Nanobody designs against an ABM domain-containing protein from Rhodobacterales

The starting design is a nanobody that sits across a helical face of a Rhodobacterales ABM domain-containing protein and reaches the neighbouring loops and strand. Nothing has been assayed: every structure and every effect on binding is a model's prediction.

Target: MSVLERVRFKTIPGTNEAAFLKAAEATSIWAKQQPGFMYRTLVKDGDHWEDLVYWNNEANAKAAGEAFVRAPENAELGAMIAPDTVVMSHLPQMHEAYAKGY

Starting nanobody: EVQLVESGGGLVQAGGFLRLSCELRGSDRNLANMAWFRQAPGKEREFVAGMFRNPVIGEFVKGRFTISRDNAKSTVYLQMSSLKPEDTAIYFCARHEMSYTGGQLIVRRYWGRGTQVTVSS

In silico complex, binder last:
Amino acid sequence: MSVLERVRFKTIPGTNEAAFLKAAEATSIWAKQQPGFMYRTLVKDGDHWEDLVYWNNEANAKAAGEAFVRAPENAELGAMIAPDTVVMSHLPQMHEAYAKGY
Amino acid sequence: EVQLVESGGGLVQAGGFLRLSCELRGSDRNLANMAWFRQAPGKEREFVAGMFRNPVIGEFVKGRFTISRDNAKSTVYLQMSSLKPEDTAIYFCARHEMSYTGGQLIVRRYWGRGTQVTVSS
Repeated sequence: MSVLERVRFKTIPGTNEAAFLKAAEATSIWAKQQPGFMYRTLVKDGDHWEDLVYWNNEANAKAAGEAFVRAPENAELGAMIAPDTVVMSHLPQMHEAYAKGY
Repeated sequence: EVQLVESGGGLVQAGGFLRLSCELRGSDRNLANMAWFRQAPGKEREFVAGMFRNPVIGEFVKGRFTISRDNAKSTVYLQMSSLKPEDTAIYFCARHEMSYTGGQLIVRRYWGRGTQVTVSS
């Protein structure tokens, strides 16, 4: 069963948004190489960010999470995350719909 | 355990330069994920520069500050140039850690004691 990995967090005060988004781009390049990666979008909600990643199953999502913290490609993004602000969940994908042409 | 020791702060005139050093001491001498933050009186700490896979420089100091490392000395450097009074702050060295346990991402940070930089006009 496909899952949504939902990660909500703040960045450290003074973080340059362009630098943060470039660091996020590096993590997308890394994530596309991980087993089960389907889709990622990173959205902003006021002073919070939400990183939303779809995986083809929970086992692959968990394996990617373990690999994420060890991959040097992801260290730049990790350094910009404010400590103690991270809320992470894995939510079963119960329905999906796409626009024509997807 | 690891210990972060900053040095190189001081009083400098506007337009001047300083080099801050952060020595990593303890059992783990890996300089990965080292960064500099600063805190002016009455303000929150803000990111200045990080030494990761690539250097990352904060927007307000881009073009004026650079970050480098010397693995043999277990030291990360912040080279500051074209200093302005607005750069006056305590500068902290930090090392961040990420871990993944029980489906949760945990971000932690170790801090040095800080070194004062004062830029006079």

Numbering runs sequentially along each chain, without an antibody scheme. The binder's CDR3 lies along the target from K62 to M88, CDR2 meets target E73, E76 and A79, and framework residues touch the target loop at I12 and P13. Each round edits the parent sequence, the best design up to that point.

Round 1. The edits are H96E and R109M, both in CDR3. Binder H96 rests against target A75, G78 and A79 and hydrogen-bonds to the A75 backbone; R109 bonds to the backbone of target A79 and I81 and touches P83. The variant is one to drop, predicted to bind worse. It yields no reliable placement, so its contacts are unknown. A carboxylate may be unwelcome on this nonpolar patch, and methionine cannot make arginine's hydrogen bonds.

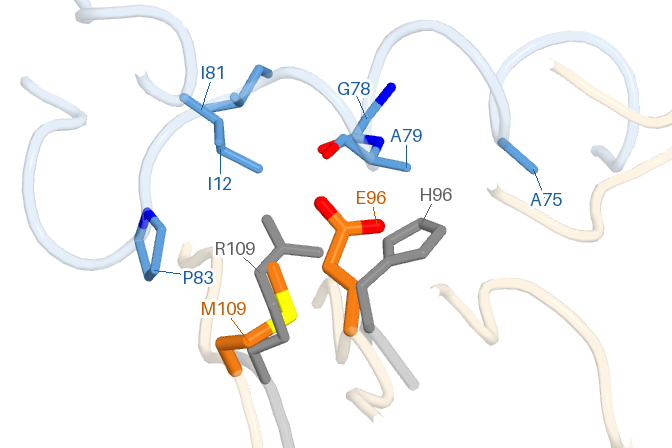
H96E and R109M near target A75, G78, A79, I81 and P83, with old side chains gray, new ones orange and target residues blue. Throughout, dashed lines are the polar contacts of just the one model drawn; the description keeps to bonds found in a majority of the models.

Round 2. N54Y and V56F in CDR2 come with Q104I in CDR3. Binder N54 grazes target E76, V56 touches E76 and M80, and Q104 hydrogen-bonds to the target's M88 backbone. The edits make predicted binding weaker. Y54 still only grazes, F56 keeps M80 but loses E76, and I104 cannot hydrogen-bond through its side chain. Either loss could be responsible.

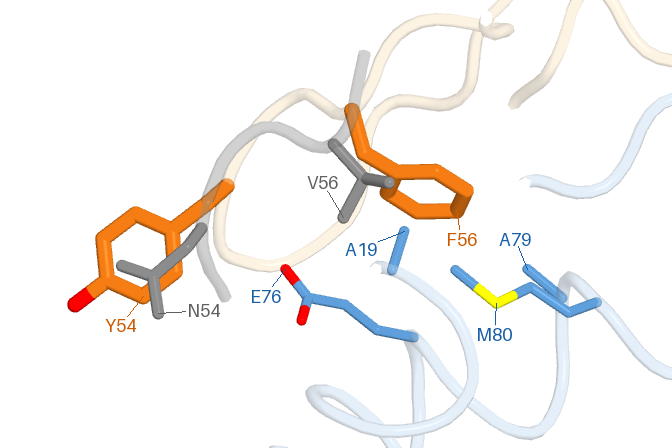
V56F and N54Y near target E76, A79 and M80.

Round 3. V56I and V107W replace binder valines that touch target E76 and M80, and target I81, respectively. Introducing them decreases predicted affinity. W107 spreads over target I81, P83 and V86 and bonds to the G78 backbone, but I56 loses M80, binder L105 shifts from target V86 to M88, and binder E59 loses its bond to target N16. The extra bulk may disturb the surrounding fit.

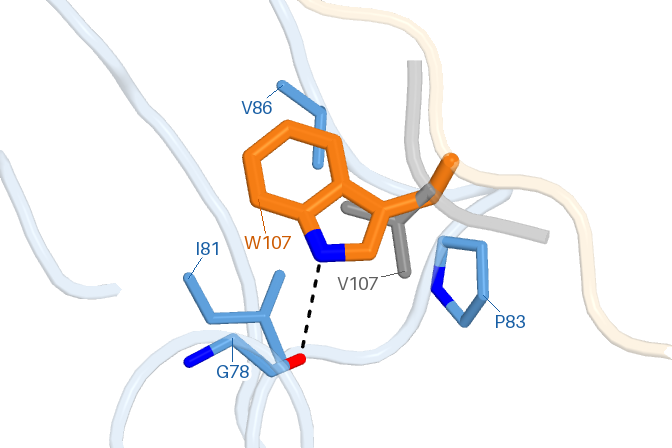
V107W near target G78, I81, P83 and V86.

Round 4. S99T, V107I and R109F all fall in CDR3. Binder S99 skims target V69, V107 touches I81, and R109 bonds to the backbone of A79 and I81. This variant is a stronger predicted binder and becomes the parent sequence. T99 still skims, I107 adds target G78, and F109 trades hydrogen bonds for contact with target I12, A79 and P83. Binder H96 gains a bond to the target's G78 backbone. Covering nonpolar surface probably helps, though no edit is isolated.

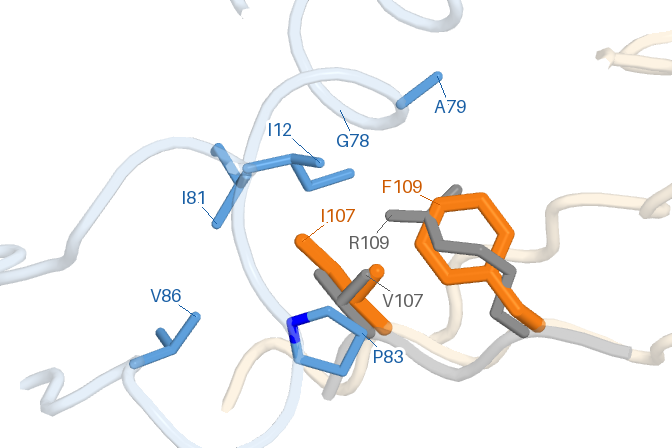
R109F and V107I near target I12, G78, A79, I81 and P83.

Round 5. H96L and E97G alter adjacent CDR3 residues. Binder H96 now bonds to the backbone of target G78 and A79, while E97 has no lasting contact. The variant brings no predicted gain and no loss, and the parent sequence stays. L96 lies against target A75, G78 and A79, and G97 makes no contact. Nonpolar packing may offset the lost bonds, or the two edits may cancel.

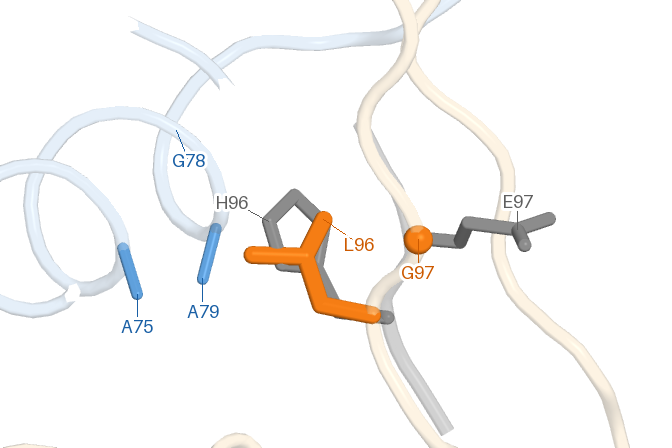
H96L and E97G near target A75, G78 and A79.

Round 6. N30S in CDR1 accompanies R53K and N54T in CDR2. Of the old residues, only binder R53 has a steady contact, with target P72. The edits make predicted binding about the same and are not kept. S30 stays clear, K53 brushes target E73 and T54 brushes E76, while binder H96 loses its G78 bond. These changes seem too peripheral to shift the balance.

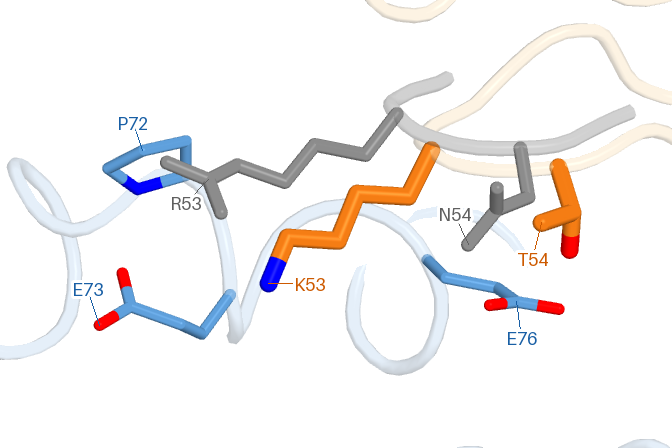
R53K and N54T near target P72, E73 and E76.

Round 7. The edits are F52P in CDR2 and Y100K and G103T in CDR3. Binder F52 covers target E76 and A79; Y100 lies among K62, G65, E66, V69 and M88; G103 sits just within reach of K62, M88 and H90. Introducing them sharply decreases predicted affinity, and no dependable pose emerges. Losing both aromatic rings is a likely cause, though proline could also distort CDR2 and threonine may not fit where glycine did.

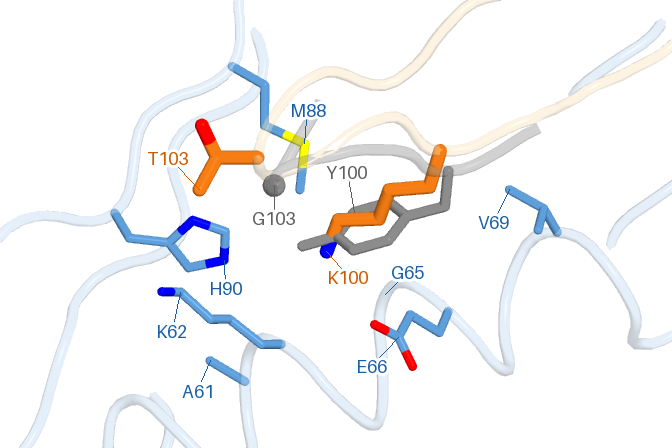
Y100K and G103T near target K62, G65, E66, V69, M88 and H90.

Round 8. R53P replaces the binder arginine touching target P72, and F109L the ring against target I12, A79 and P83. Beside the parent sequence, this is a weaker predicted binder. P53 loses contact and L109 keeps only P83. Binder M98 also loses target N74, and I107 loses G78. Both replacements appear too small to cover the same surface.

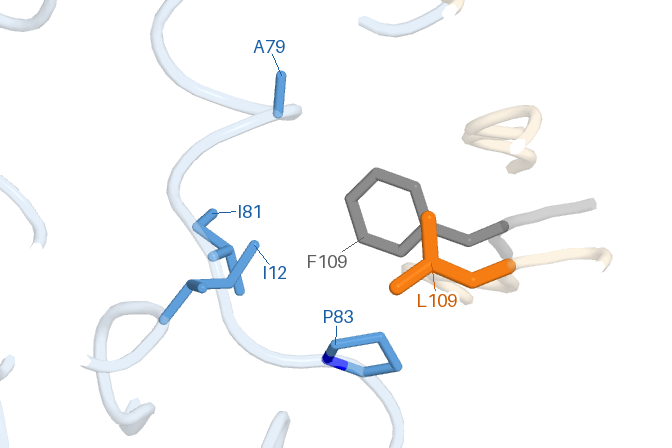
F109L near target I12, A79 and P83.

Round 9. N33I in CDR1 is paired with R53V. Binder N33 lightly meets target A75, and R53 touches P72. The variant is dropped, as it is predicted to bind worse. I33 settles against A75 and V53 keeps P72, but binder F47 loses its backbone bond to target P13, and I107 moves from target G78 to P83. Losing the positive charge near target E73 may contribute.

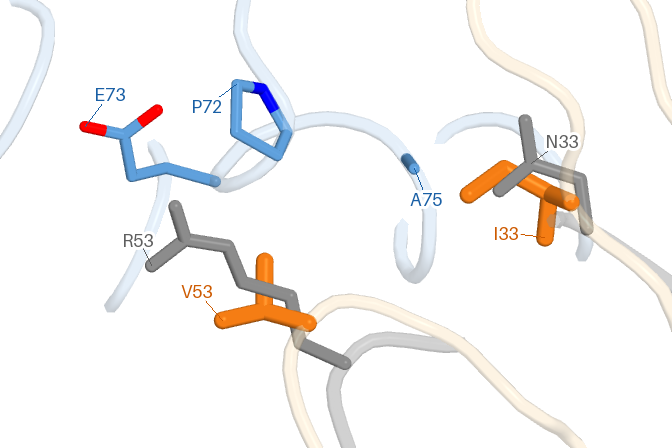
R53V and N33I near target P72, E73 and A75.

Round 10. R53K and H96L are combined, replacing the binder arginine against target P72 and the histidine bonded to target G78 and A79. They make predicted binding stronger and enter the parent sequence. K53 touches both P72 and E73, L96 covers A75, G78 and A79, and binder F52 gains A75, although F47's bond to target P13 goes. Leucine plausibly suits the small nonpolar residues, and lysine the nearby acid. Each edit appeared in a neutral variant before, so either they cooperate or their earlier companions masked a benefit.

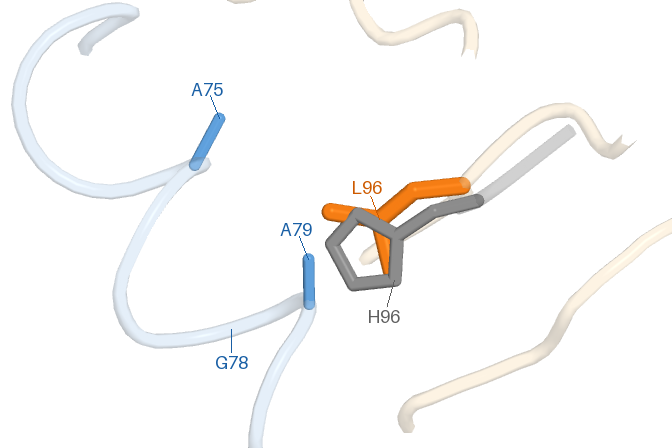
H96L near target A75, G78 and A79.

Round 11. V56H alone replaces the CDR2 valine touching target E76. Introducing it decreases predicted affinity. H56 turns to target A19 and M80 instead, while binder K53 loses target E73 and binder E59 loses N16. The larger, more polar ring may nudge CDR2 out of place.

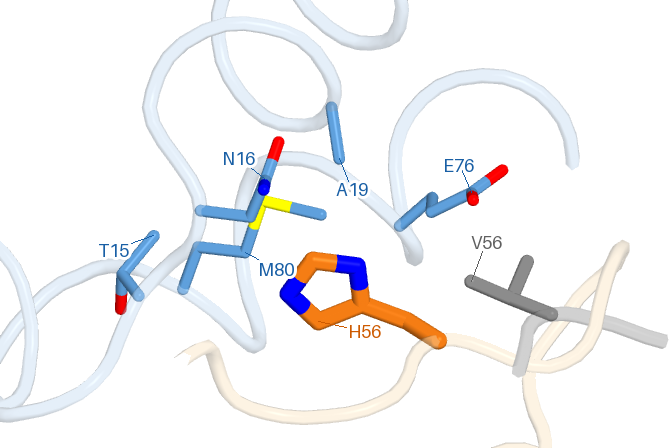
V56H near target N16, A19, E76 and M80.

Round 12. R108Y alone changes a CDR3 arginine with no persistent target contact. The variant is a stronger predicted binder and becomes the parent sequence. Y108 only grazes target P83, and binder E59 loses target N16, so the contacts do not explain the gain. Tyrosine might steady the loop between binder I107 and F109.

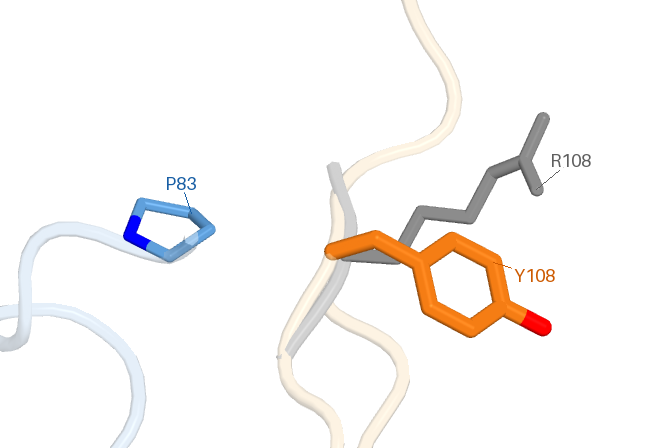
R108Y near target P83.

Round 13. N54T and I57Y change CDR2 residues that both stand clear of the target. The variant is another to drop, with worse predicted binding. Neither new residue makes a steady contact. Binder K53 loses target E73, while E59 regains target N16 and I107 gains target P83. An indirect change in loop shape is possible.

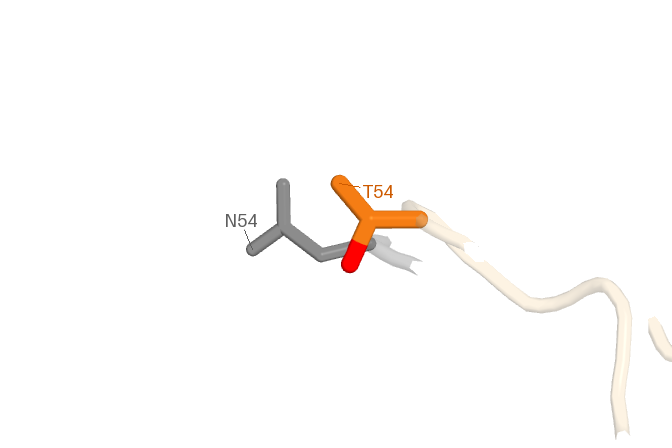
N54T, with no target residue close enough to draw.

Round 14. N54T is paired with E97G; neither old residue holds a contact with the target. The pair makes predicted binding weaker. Both positions remain out of contact, but binder Y100 loses the hydrogen bond it makes to target H90 in the parent sequence. Glycine may loosen CDR3, although it was tolerated alongside H96L in round 5.

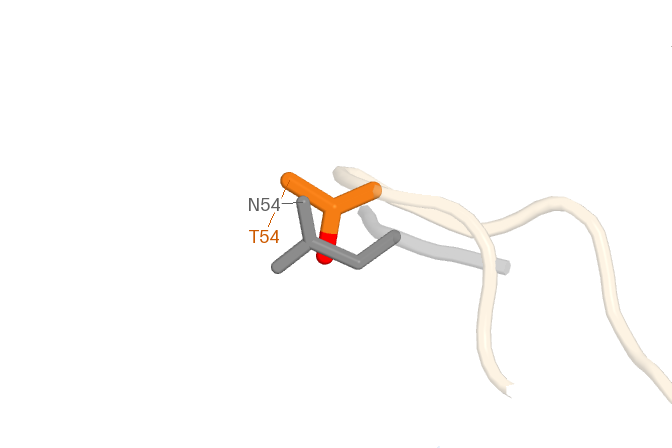
N54T, with no target residue near enough to be shown.

Round 15. F52M replaces the binder ring against target A75, E76 and A79, and L105W the CDR3 leucine now touching target F68. Introducing them decreases predicted affinity. M52 keeps the same partners, W105 reaches target V7, G65, F68, V69 and M88 and bonds to the G65 backbone, and the binder framework gains contact with target I12 and P13. However, binder K53 loses target P72 and E73, and Y100 loses its H90 bond. Tryptophan may shift the whole binder, or methionine may fit less well than the ring.

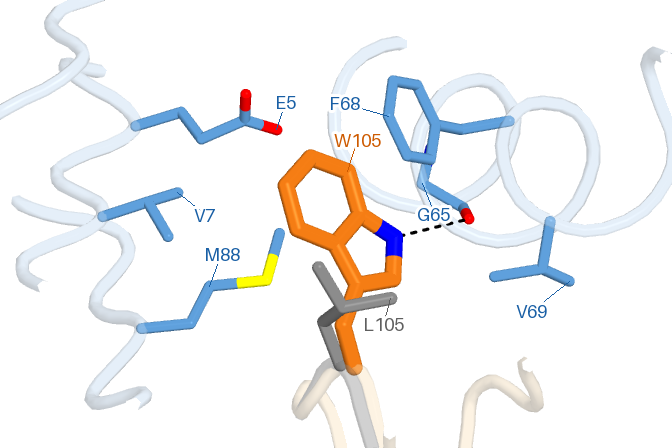
L105W near target V7, G65, F68, V69 and M88.

Round 16. N54T and I57Y return with T101S in CDR3, all at binder positions without stable target contact. Relative to the parent sequence, this is a weaker predicted binder. T54 skims target E76 and the others stay clear, so the contacts offer no explanation. As in round 13, the CDR2 pair may act through loop shape.

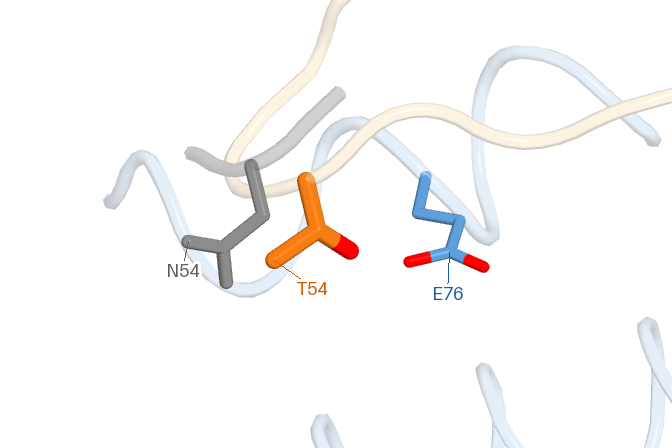
N54T near target E76.

Round 17. The edits are F52K, Y100I and F109M. Binder F52 covers target A75, E76 and A79; Y100 lies between the target's helix and M88 and bonds to H90; F109 touches target A79 and P83. The variant is dropped, predicted to bind far worse. The model cannot place it with confidence. Removing these rings probably strips away much of the packing, though their separate shares are unknown.

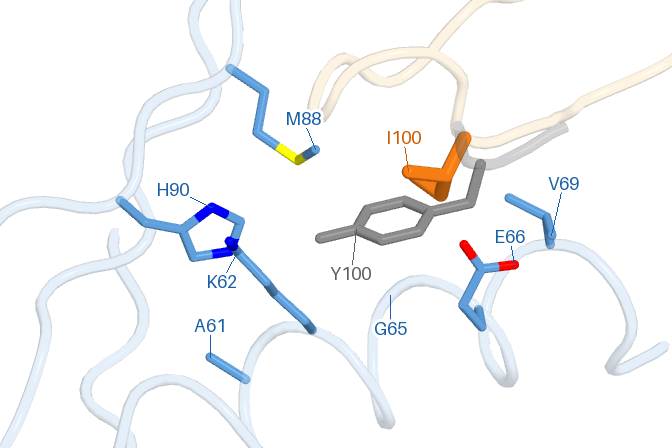
Y100I near target K62, G65, E66, V69, M88 and H90.

The best design is the round 12 variant, carrying R53K, H96L, S99T, V107I, R108Y and R109F. It is predicted to bind far better than the starting design, with moderate confidence in the modelled interface.

Final nanobody: EVQLVESGGGLVQAGGFLRLSCELRGSDRNLANMAWFRQAPGKEREFVAGMFKNPVIGEFVKGRFTISRDNAKSTVYLQMSSLKPEDTAIYFCARLEMTYTGGQLIIYFYWGRGTQVTVSS

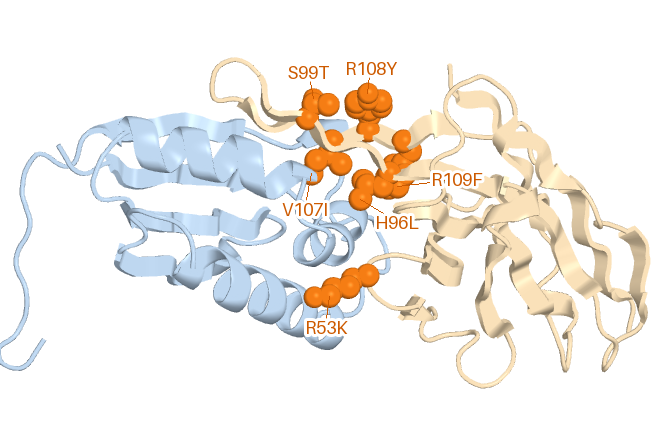
The whole final complex, with the target pale blue, the binder pale orange and side chains that differ from the start as orange spheres.

The predictions favor close nonpolar coverage of target A75, G78, A79, I81 and P83, supplied by binder F52, L96, I107 and F109. They also favor keeping Y100 between the target's helix and strand, with M98 and L105 beside it on target F68 and Q104 bonded to the M88 backbone. Both of the largest predicted losses remove F52 and Y100 together, so neither ring's role is isolated. At the edges, the preferred binder residues are a positive side chain at 53 near target E73, a compact valine at 56 and tyrosine at 108, the only gain traced to a single edit.

The predictions discourage larger residues at binder 56, and variants with glutamate at 96, tryptophan at 105 or 107, proline in CDR2, or leucine or methionine at 109 all fare worse, though always with other edits present. More contacts do not guarantee better predicted binding, and residues clear of the target, such as binder N54 and I57, cannot be assumed free to change.